# Designing a minibinder against thioredoxin

Target, thioredoxin from Myxococcia: MGSIAECTEASFEQDVLQSQQVVLLDFWGPTCGPCKALEPVLEQVAAAHPERLKVRKVNVSEQTNLAVRFAVRSLPTLLFLKGGKVVEQMVGRASLAAIEKTLARLL

Starting binder: QFFVFPNDPNTAIVYPKERVLDFVRRRGGRVSRRVLEDLVRENRAELEEHPGFSPERTVRGLLRALRAQ

Here is the predicted structure of the unmutated complex.
Amino acid sequence: MGSIAECTEASFEQDVLQSQQVVLLDFWGPTCGPCKALEPVLEQVAAAHPERLKVRKVNVSEQTNLAVRFAVRSLPTLLFLKGGKVVEQMVGRASLAAIEKTLARLL
Amino acid sequence: QFFVFPNDPNTAIVYPKERVLDFVRRRGGRVSRRVLEDLVRENRAELEEHPGFSPERTVRGLLRALRAQ
């Protein structure tokens, strides 16, 4: 059992820009019900892809500059990155099936 | 800085805090439902880009966010 690690401005370079893995960033906020509902789905996704996928979450209330950098206007927002570049985006509460379908194309 | 408040069952809105605070300040600094209704009306074109946008829910979300401050 694990929780999704946080990504901050301080860790962003290492977590995302220098990652050898595909990175899934979950932009979330404390008062966002659908964000909370997505968390167990992301835990399943992370557990299913332990070697090829890095899953991190970004708290938009604490990480303002990251939310601005990626123009996040709605939560949850999932960004899929390869080599530090966004290659796919999903906005709103996403199903396990939709996330896994996207990952099948990227991994 | 952002206010985060519900939009529909699947999304929440991330909205610039300073835009709200500046609007309230220009209207005398008093937070009220009517001031926030004016804010939402004046920014409707942007807010309508959110799927499932509701003026009433947005006013309520902003009121809650401001009062929790």

All structures and binding effects here are model predictions, and experiments might show something different.

## The binder's strands and the loop between them

Problem: What happens when the binder takes N10E in a loop and A12V in its second strand?

Solution: Predicted affinity falls sharply. E10 forms a salt bridge with target R93 but loses the backbone hydrogen bond that N10 makes there. V12 keeps alanine's contacts and adds packing against target L75. Elsewhere, binder E46 pairs with target R73, while binder V4 loses its hydrogen bond to target T31. The lost hydrogen bonds may outweigh the gains, though neither replacement can be blamed alone.

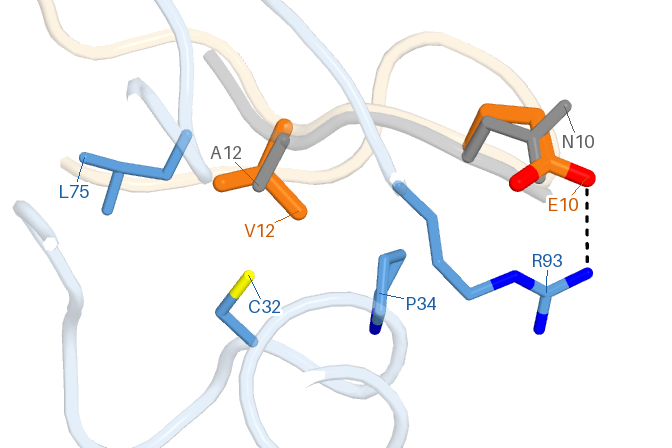
N10E and A12V beside target C32, P34, L75 and R93, with old side chains gray, new ones orange and target residues blue. These views use one predicted model apiece and draw its polar contacts as dashes; the text follows the consensus of the predictions, so the two can differ.

Problem: How does F2K, in the binder's first strand, compare with the starting sequence?

Solution: This variant falls in predicted affinity. F2 rests against target T64 and A67, whereas lysine only grazes target V60, T64 and V68. Binder V14 also loses its packing against target S74. This largely nonpolar patch probably suits an aromatic ring better than a flexible, charged chain.

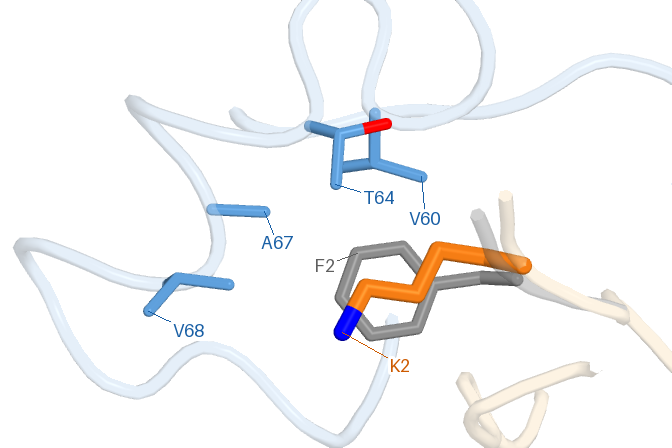
F2K with target V60, T64, A67 and V68.

Problem: What follows from pairing N10D in the loop with I13T in the second strand?

Solution: There is a large fall in predicted affinity. D10 retains asparagine's backbone hydrogen bond and packing with target R93, and T13, like isoleucine, only skims target R73. Binder H50 even gains a hydrogen bond to that arginine's backbone. These contacts do not explain the loss.

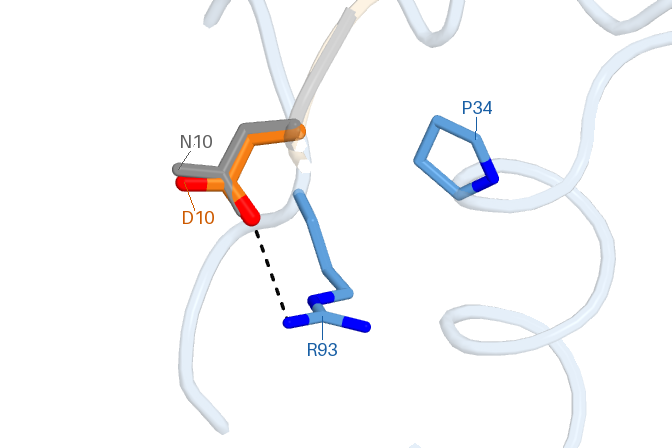
N10D with target P34 and R93.

Problem: What does T11D do in the binder's second strand?

Solution: Predicted affinity falls steeply. T11 lies lightly against target P34, L75 and G92, but with aspartate the binder cannot be placed reliably on the target. A carboxylate may be costly in such uncharged surroundings, and aspartate is also less suited to a strand than threonine.

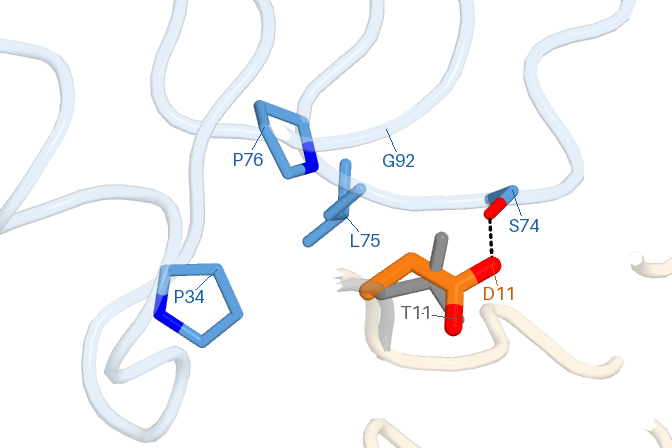
T11D among target P34, S74, L75, P76 and G92.

Problem: How does the binder fare when N10D comes with V4I in the first strand?

Solution: Predicted affinity rises, and this variant becomes the parent sequence for the next comparisons. I4 keeps valine's hydrogen bond to target T31 and its contact with L75, while the longer side chain also reaches target V60. D10 now adds a salt bridge to target R93 without giving up the backbone hydrogen bond. Either gain could contribute, although the earlier pairing with I13T shows that D10 does not guarantee a rise.

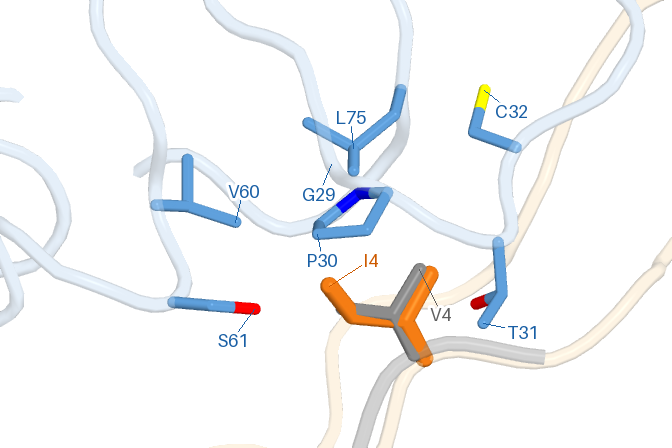
V4I with nearby target residues, including G29, T31, V60 and L75.

## The interface and its outskirts

Problem: Does it matter if the binder takes S32A in a loop and P55A in its third helix?

Solution: Predicted affinity stays about level, and the parent sequence is retained. Neither position has a lasting contact with the target before or after replacement, which probably explains why so little changes.

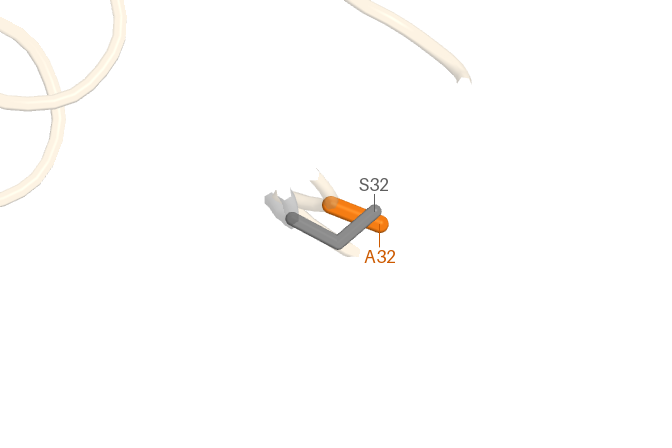
S32A, with no target residue near enough to be drawn.

Problem: What is the effect of V14P in the second strand together with E49D in the second helix?

Solution: The pair brings a steep fall in predicted affinity. In the parent sequence, V14 shares a backbone hydrogen bond with target R73, and E49 forms a salt bridge with the same residue. The variant has no dependable bound arrangement. Proline lacks an amide hydrogen and tends to disrupt strand pairing, while aspartate shortens the acid's reach, so both could contribute.

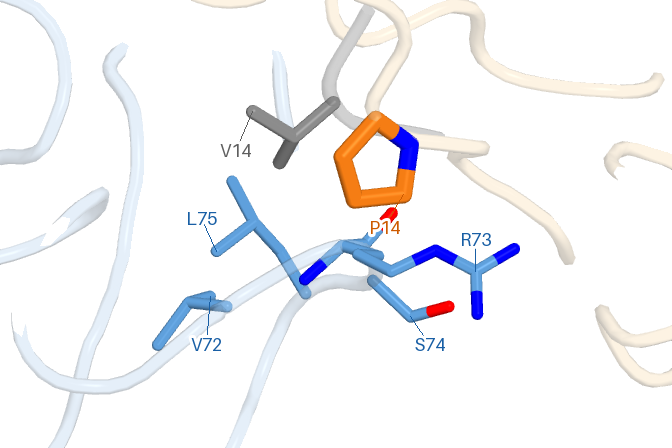
V14P, laid onto the parent sequence's pose, with target V72, R73, S74 and L75.

Problem: How does the binder's second strand respond to A12W?

Solution: Predicted affinity rises, so W12 joins the parent sequence. Alanine packs against target C32 alone, whereas tryptophan spreads across target T31, C32 and P34 and preserves the backbone hydrogen bond with L75. Binder I4 gains contact with target G29 but loses its hydrogen bond to T31. The broad ring probably helps by covering surface that a methyl group leaves exposed.

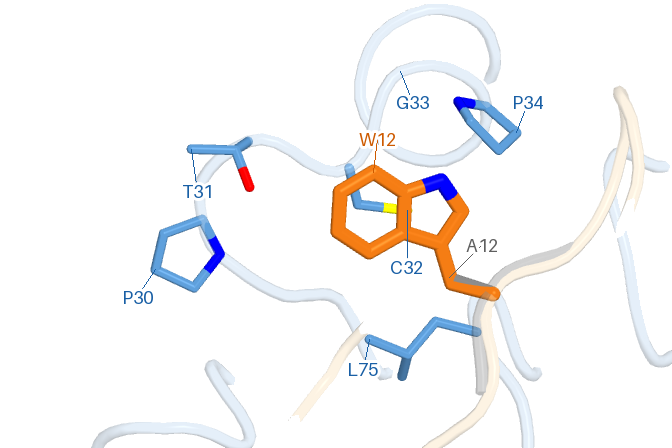
A12W with surrounding target residues, including T31, C32, P34 and L75.

Problem: What comes of I4V, which restores the starting residue, combined with H50R in a binder loop?

Solution: The result is a rise in predicted affinity, and both replacements are carried forward. Like histidine, R50 lies against target R73, but it hydrogen bonds to that residue's backbone in place of target S74. V4 trades isoleucine's packing against target G29 and L75 for light contact with V60 and L75. Meanwhile, binder F2 reaches target V68, and binder P51 settles against target V91. Arginine's reach may improve how the binder sits, but its effect is not isolated.

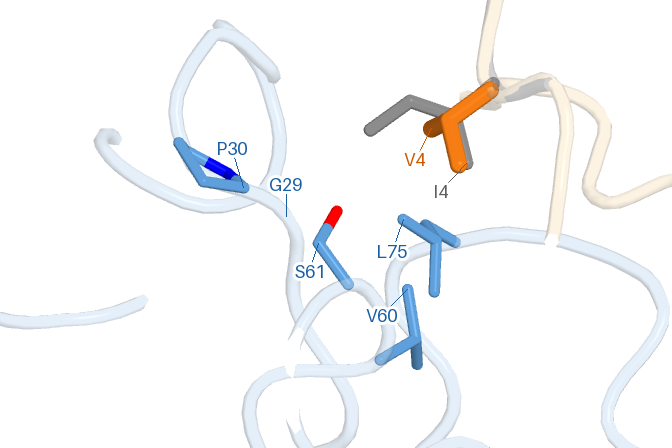
I4V with target G29, P30, V60, S61 and L75.

## Around the target's R73 to L75 loop

Problem: What difference does I13Y make in the binder's second strand?

Solution: Predicted affinity is essentially unchanged, and the parent sequence keeps I13. Isoleucine brushes target R73, and tyrosine does little more against R73 and S74. Binder P51 gains packing with target S74 as binder F2 loses it with target V68. The ring seems to find no substantial surface to cover.

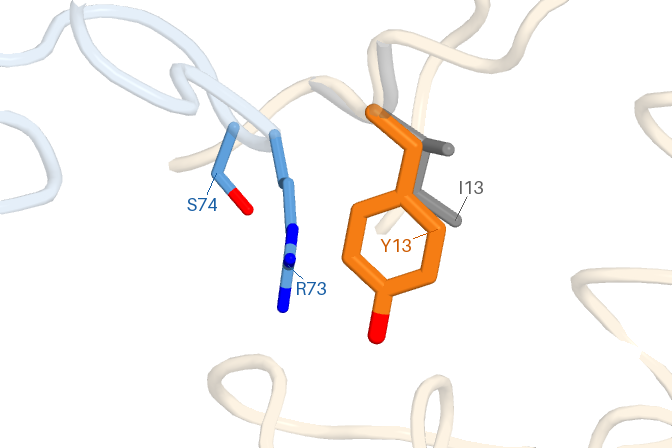
I13Y beside target R73 and S74.

Problem: What does E49D, in the binder's second helix, do on its own?

Solution: Predicted affinity falls. E49 both packs against target R73 and forms a salt bridge with it, while D49 holds no stable contact with the target. The charge is the same, so the likely cause is length: aspartate is one methylene shorter and appears unable to reach.

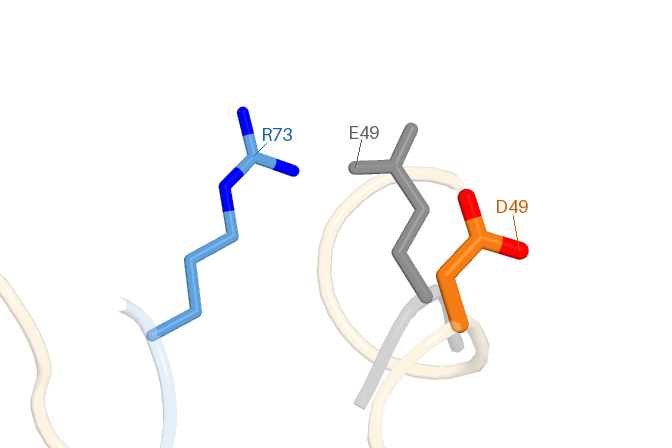
E49D with target R73.

Problem: And if E49D is accompanied by T11R in the second strand?

Solution: Predicted affinity falls far below that of the parent sequence. T11 sits lightly against target P34, L75, V91 and G92, and E49 pairs with target R73, but the variant's placement is too uncertain to assign contacts. Since E49D alone costs less, T11R appears to add harm. Together with T11D, this suggests that position 11 tolerates neither charge well.

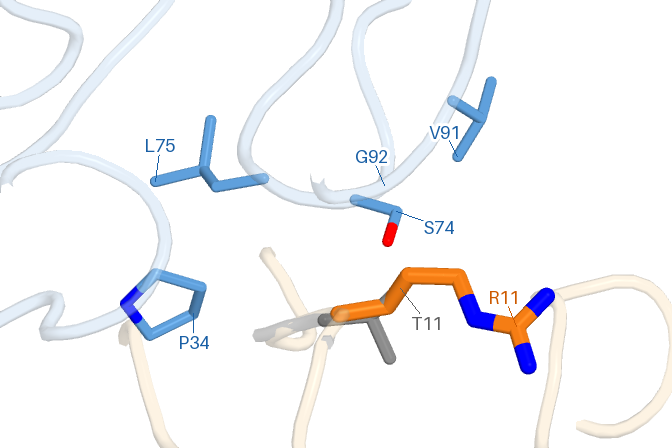
T11R among target P34, S74, L75, V91 and G92.

## The binder's loops and strand ends

Problem: How do the binder loop replacements D10T and P51E play out together?

Solution: A large fall in predicted affinity follows. T10 keeps the backbone hydrogen bond with target R93 but loses aspartate's salt bridge and packing. E51 only grazes target V91, where proline fits closely, and binder F2 loses its packing against target V68. Removing a paired charge and placing another beside a nonpolar residue are both plausible costs.

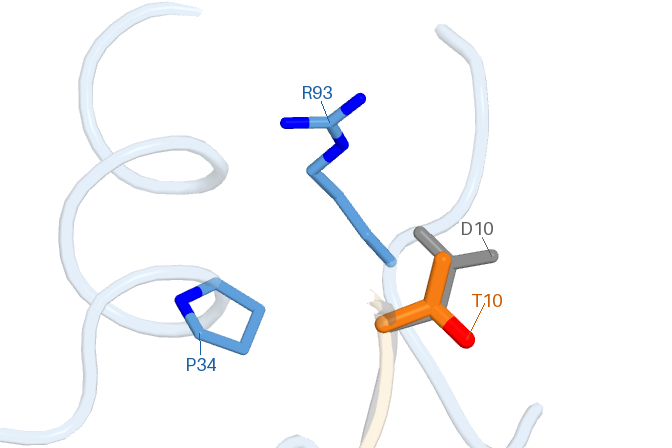
D10T with target P34 and R93.

Problem: Where does the binder stand with F2I in the first strand and D10S in the loop?

Solution: Its predicted affinity falls heavily. I2 meets target V60 and T64, giving up the ring's contacts with A67 and V68. S10 makes only faint contacts around target R93, without aspartate's backbone hydrogen bond, packing or salt bridge. Two separate anchors seem to weaken, and their shares of the loss cannot be told apart.

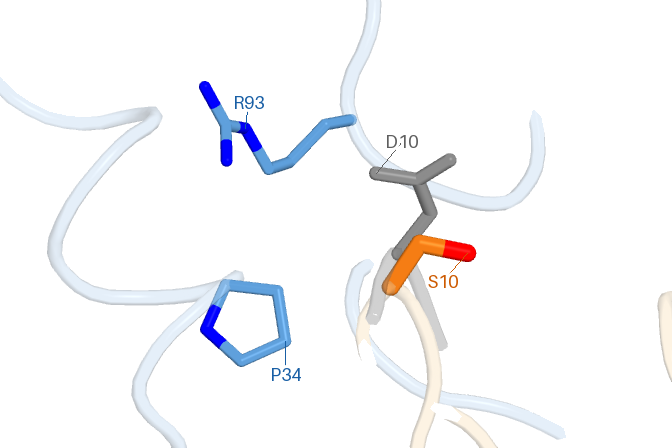
D10S beside target P34 and R93.

Problem: What results from Q1Y at the binder's amino terminus along with I13K in the second strand?

Solution: Predicted affinity falls by a wide margin. Y1 packs against target T64 and V68, where glutamine only brushes T64, and K13 replaces a glancing contact with target R73 by a hydrogen bond to S74. Binder Y15 and E49 also gain contacts with this target loop. However, target R73 loses its salt bridge to binder E49 and its contacts with binder R50, and now lies near the like charge of binder R19. The added lysine may upset this charged cluster, at a cost the new contacts do not repay.

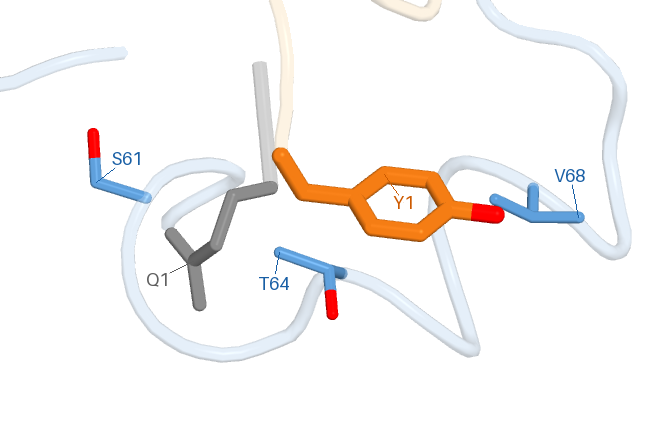
Q1Y with target S61, T64 and V68.

Problem: How does a variant with V14I in the second strand and P51K in a loop compare?

Solution: Predicted affinity falls, leaving the parent sequence in place. I14 keeps the backbone hydrogen bond with target R73 but exchanges packing against target S74 for V72. K51 maintains proline's contact with target V91 and adds a hydrogen bond to its backbone, while binder F2 loses its packing against target V68. A small shift in fit may be responsible, but the contacts give no clear explanation.

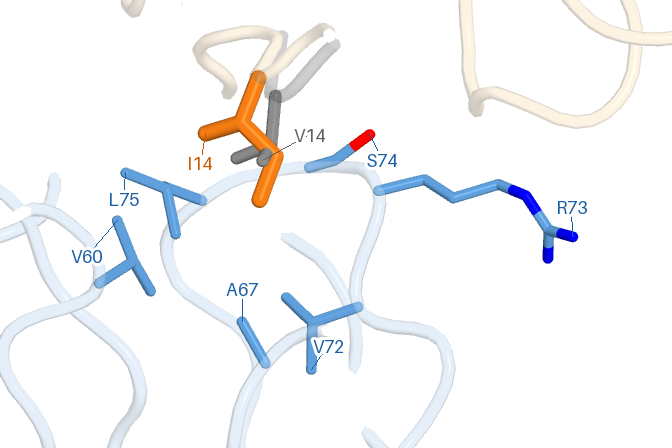
V14I with target V60, A67, V72, R73, S74 and L75.

## The whole interface

The best design overall is: QFFVFPNDPDTWIVYPKERVLDFVRRRGGRVSRRVLEDLVRENRAELEERPGFSPERTVRGLLRALRAQ

It differs from the start by N10D, A12W and H50R. Its predicted affinity is far higher, and its interface is modelled with confidence.

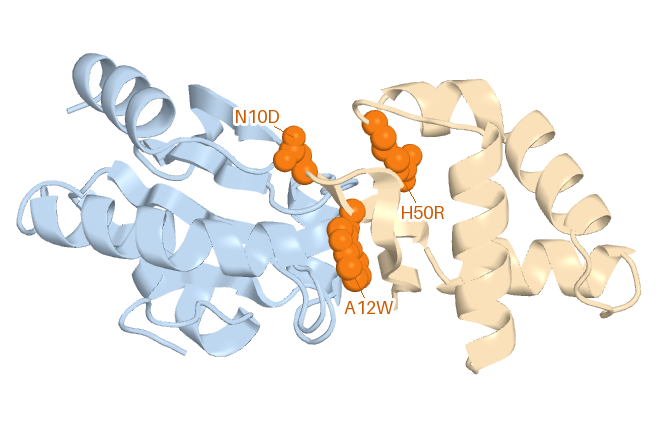
The final complex, with the target pale blue, the binder pale orange and side chains that differ from the start as orange spheres.

The predictions favor a binder whose backbone hydrogen bonds to the target's, joining binder positions 10, 12 and 14 to target R93, L75 and R73, respectively. Around this framework they favor aromatic rings, with binder F2 against target T64, A67 and V68, and binder W12 across target T31, C32 and P34. Compact nonpolar residues suit binder positions 14 and 51, where valine lies along target R73 to L75 and proline meets target V91.

Target R93 and R73 are best matched by acids of suitable length: aspartate at binder position 10 and glutamate at 49, respectively. Binder R50 supplies a hydrogen bond to the backbone of target R73, although neither R50 nor D10 is tested alone.

The predictions disfavor a charge at binder position 11, lysine at 2 and a shorter acid at 49. With less certainty, because the replacements come in pairs, they also argue against proline at 14, a neutral substitute for D10, and lysine at 13 beside target R73. Added contacts appear most useful when the backbone pairing and the existing salt bridges remain intact.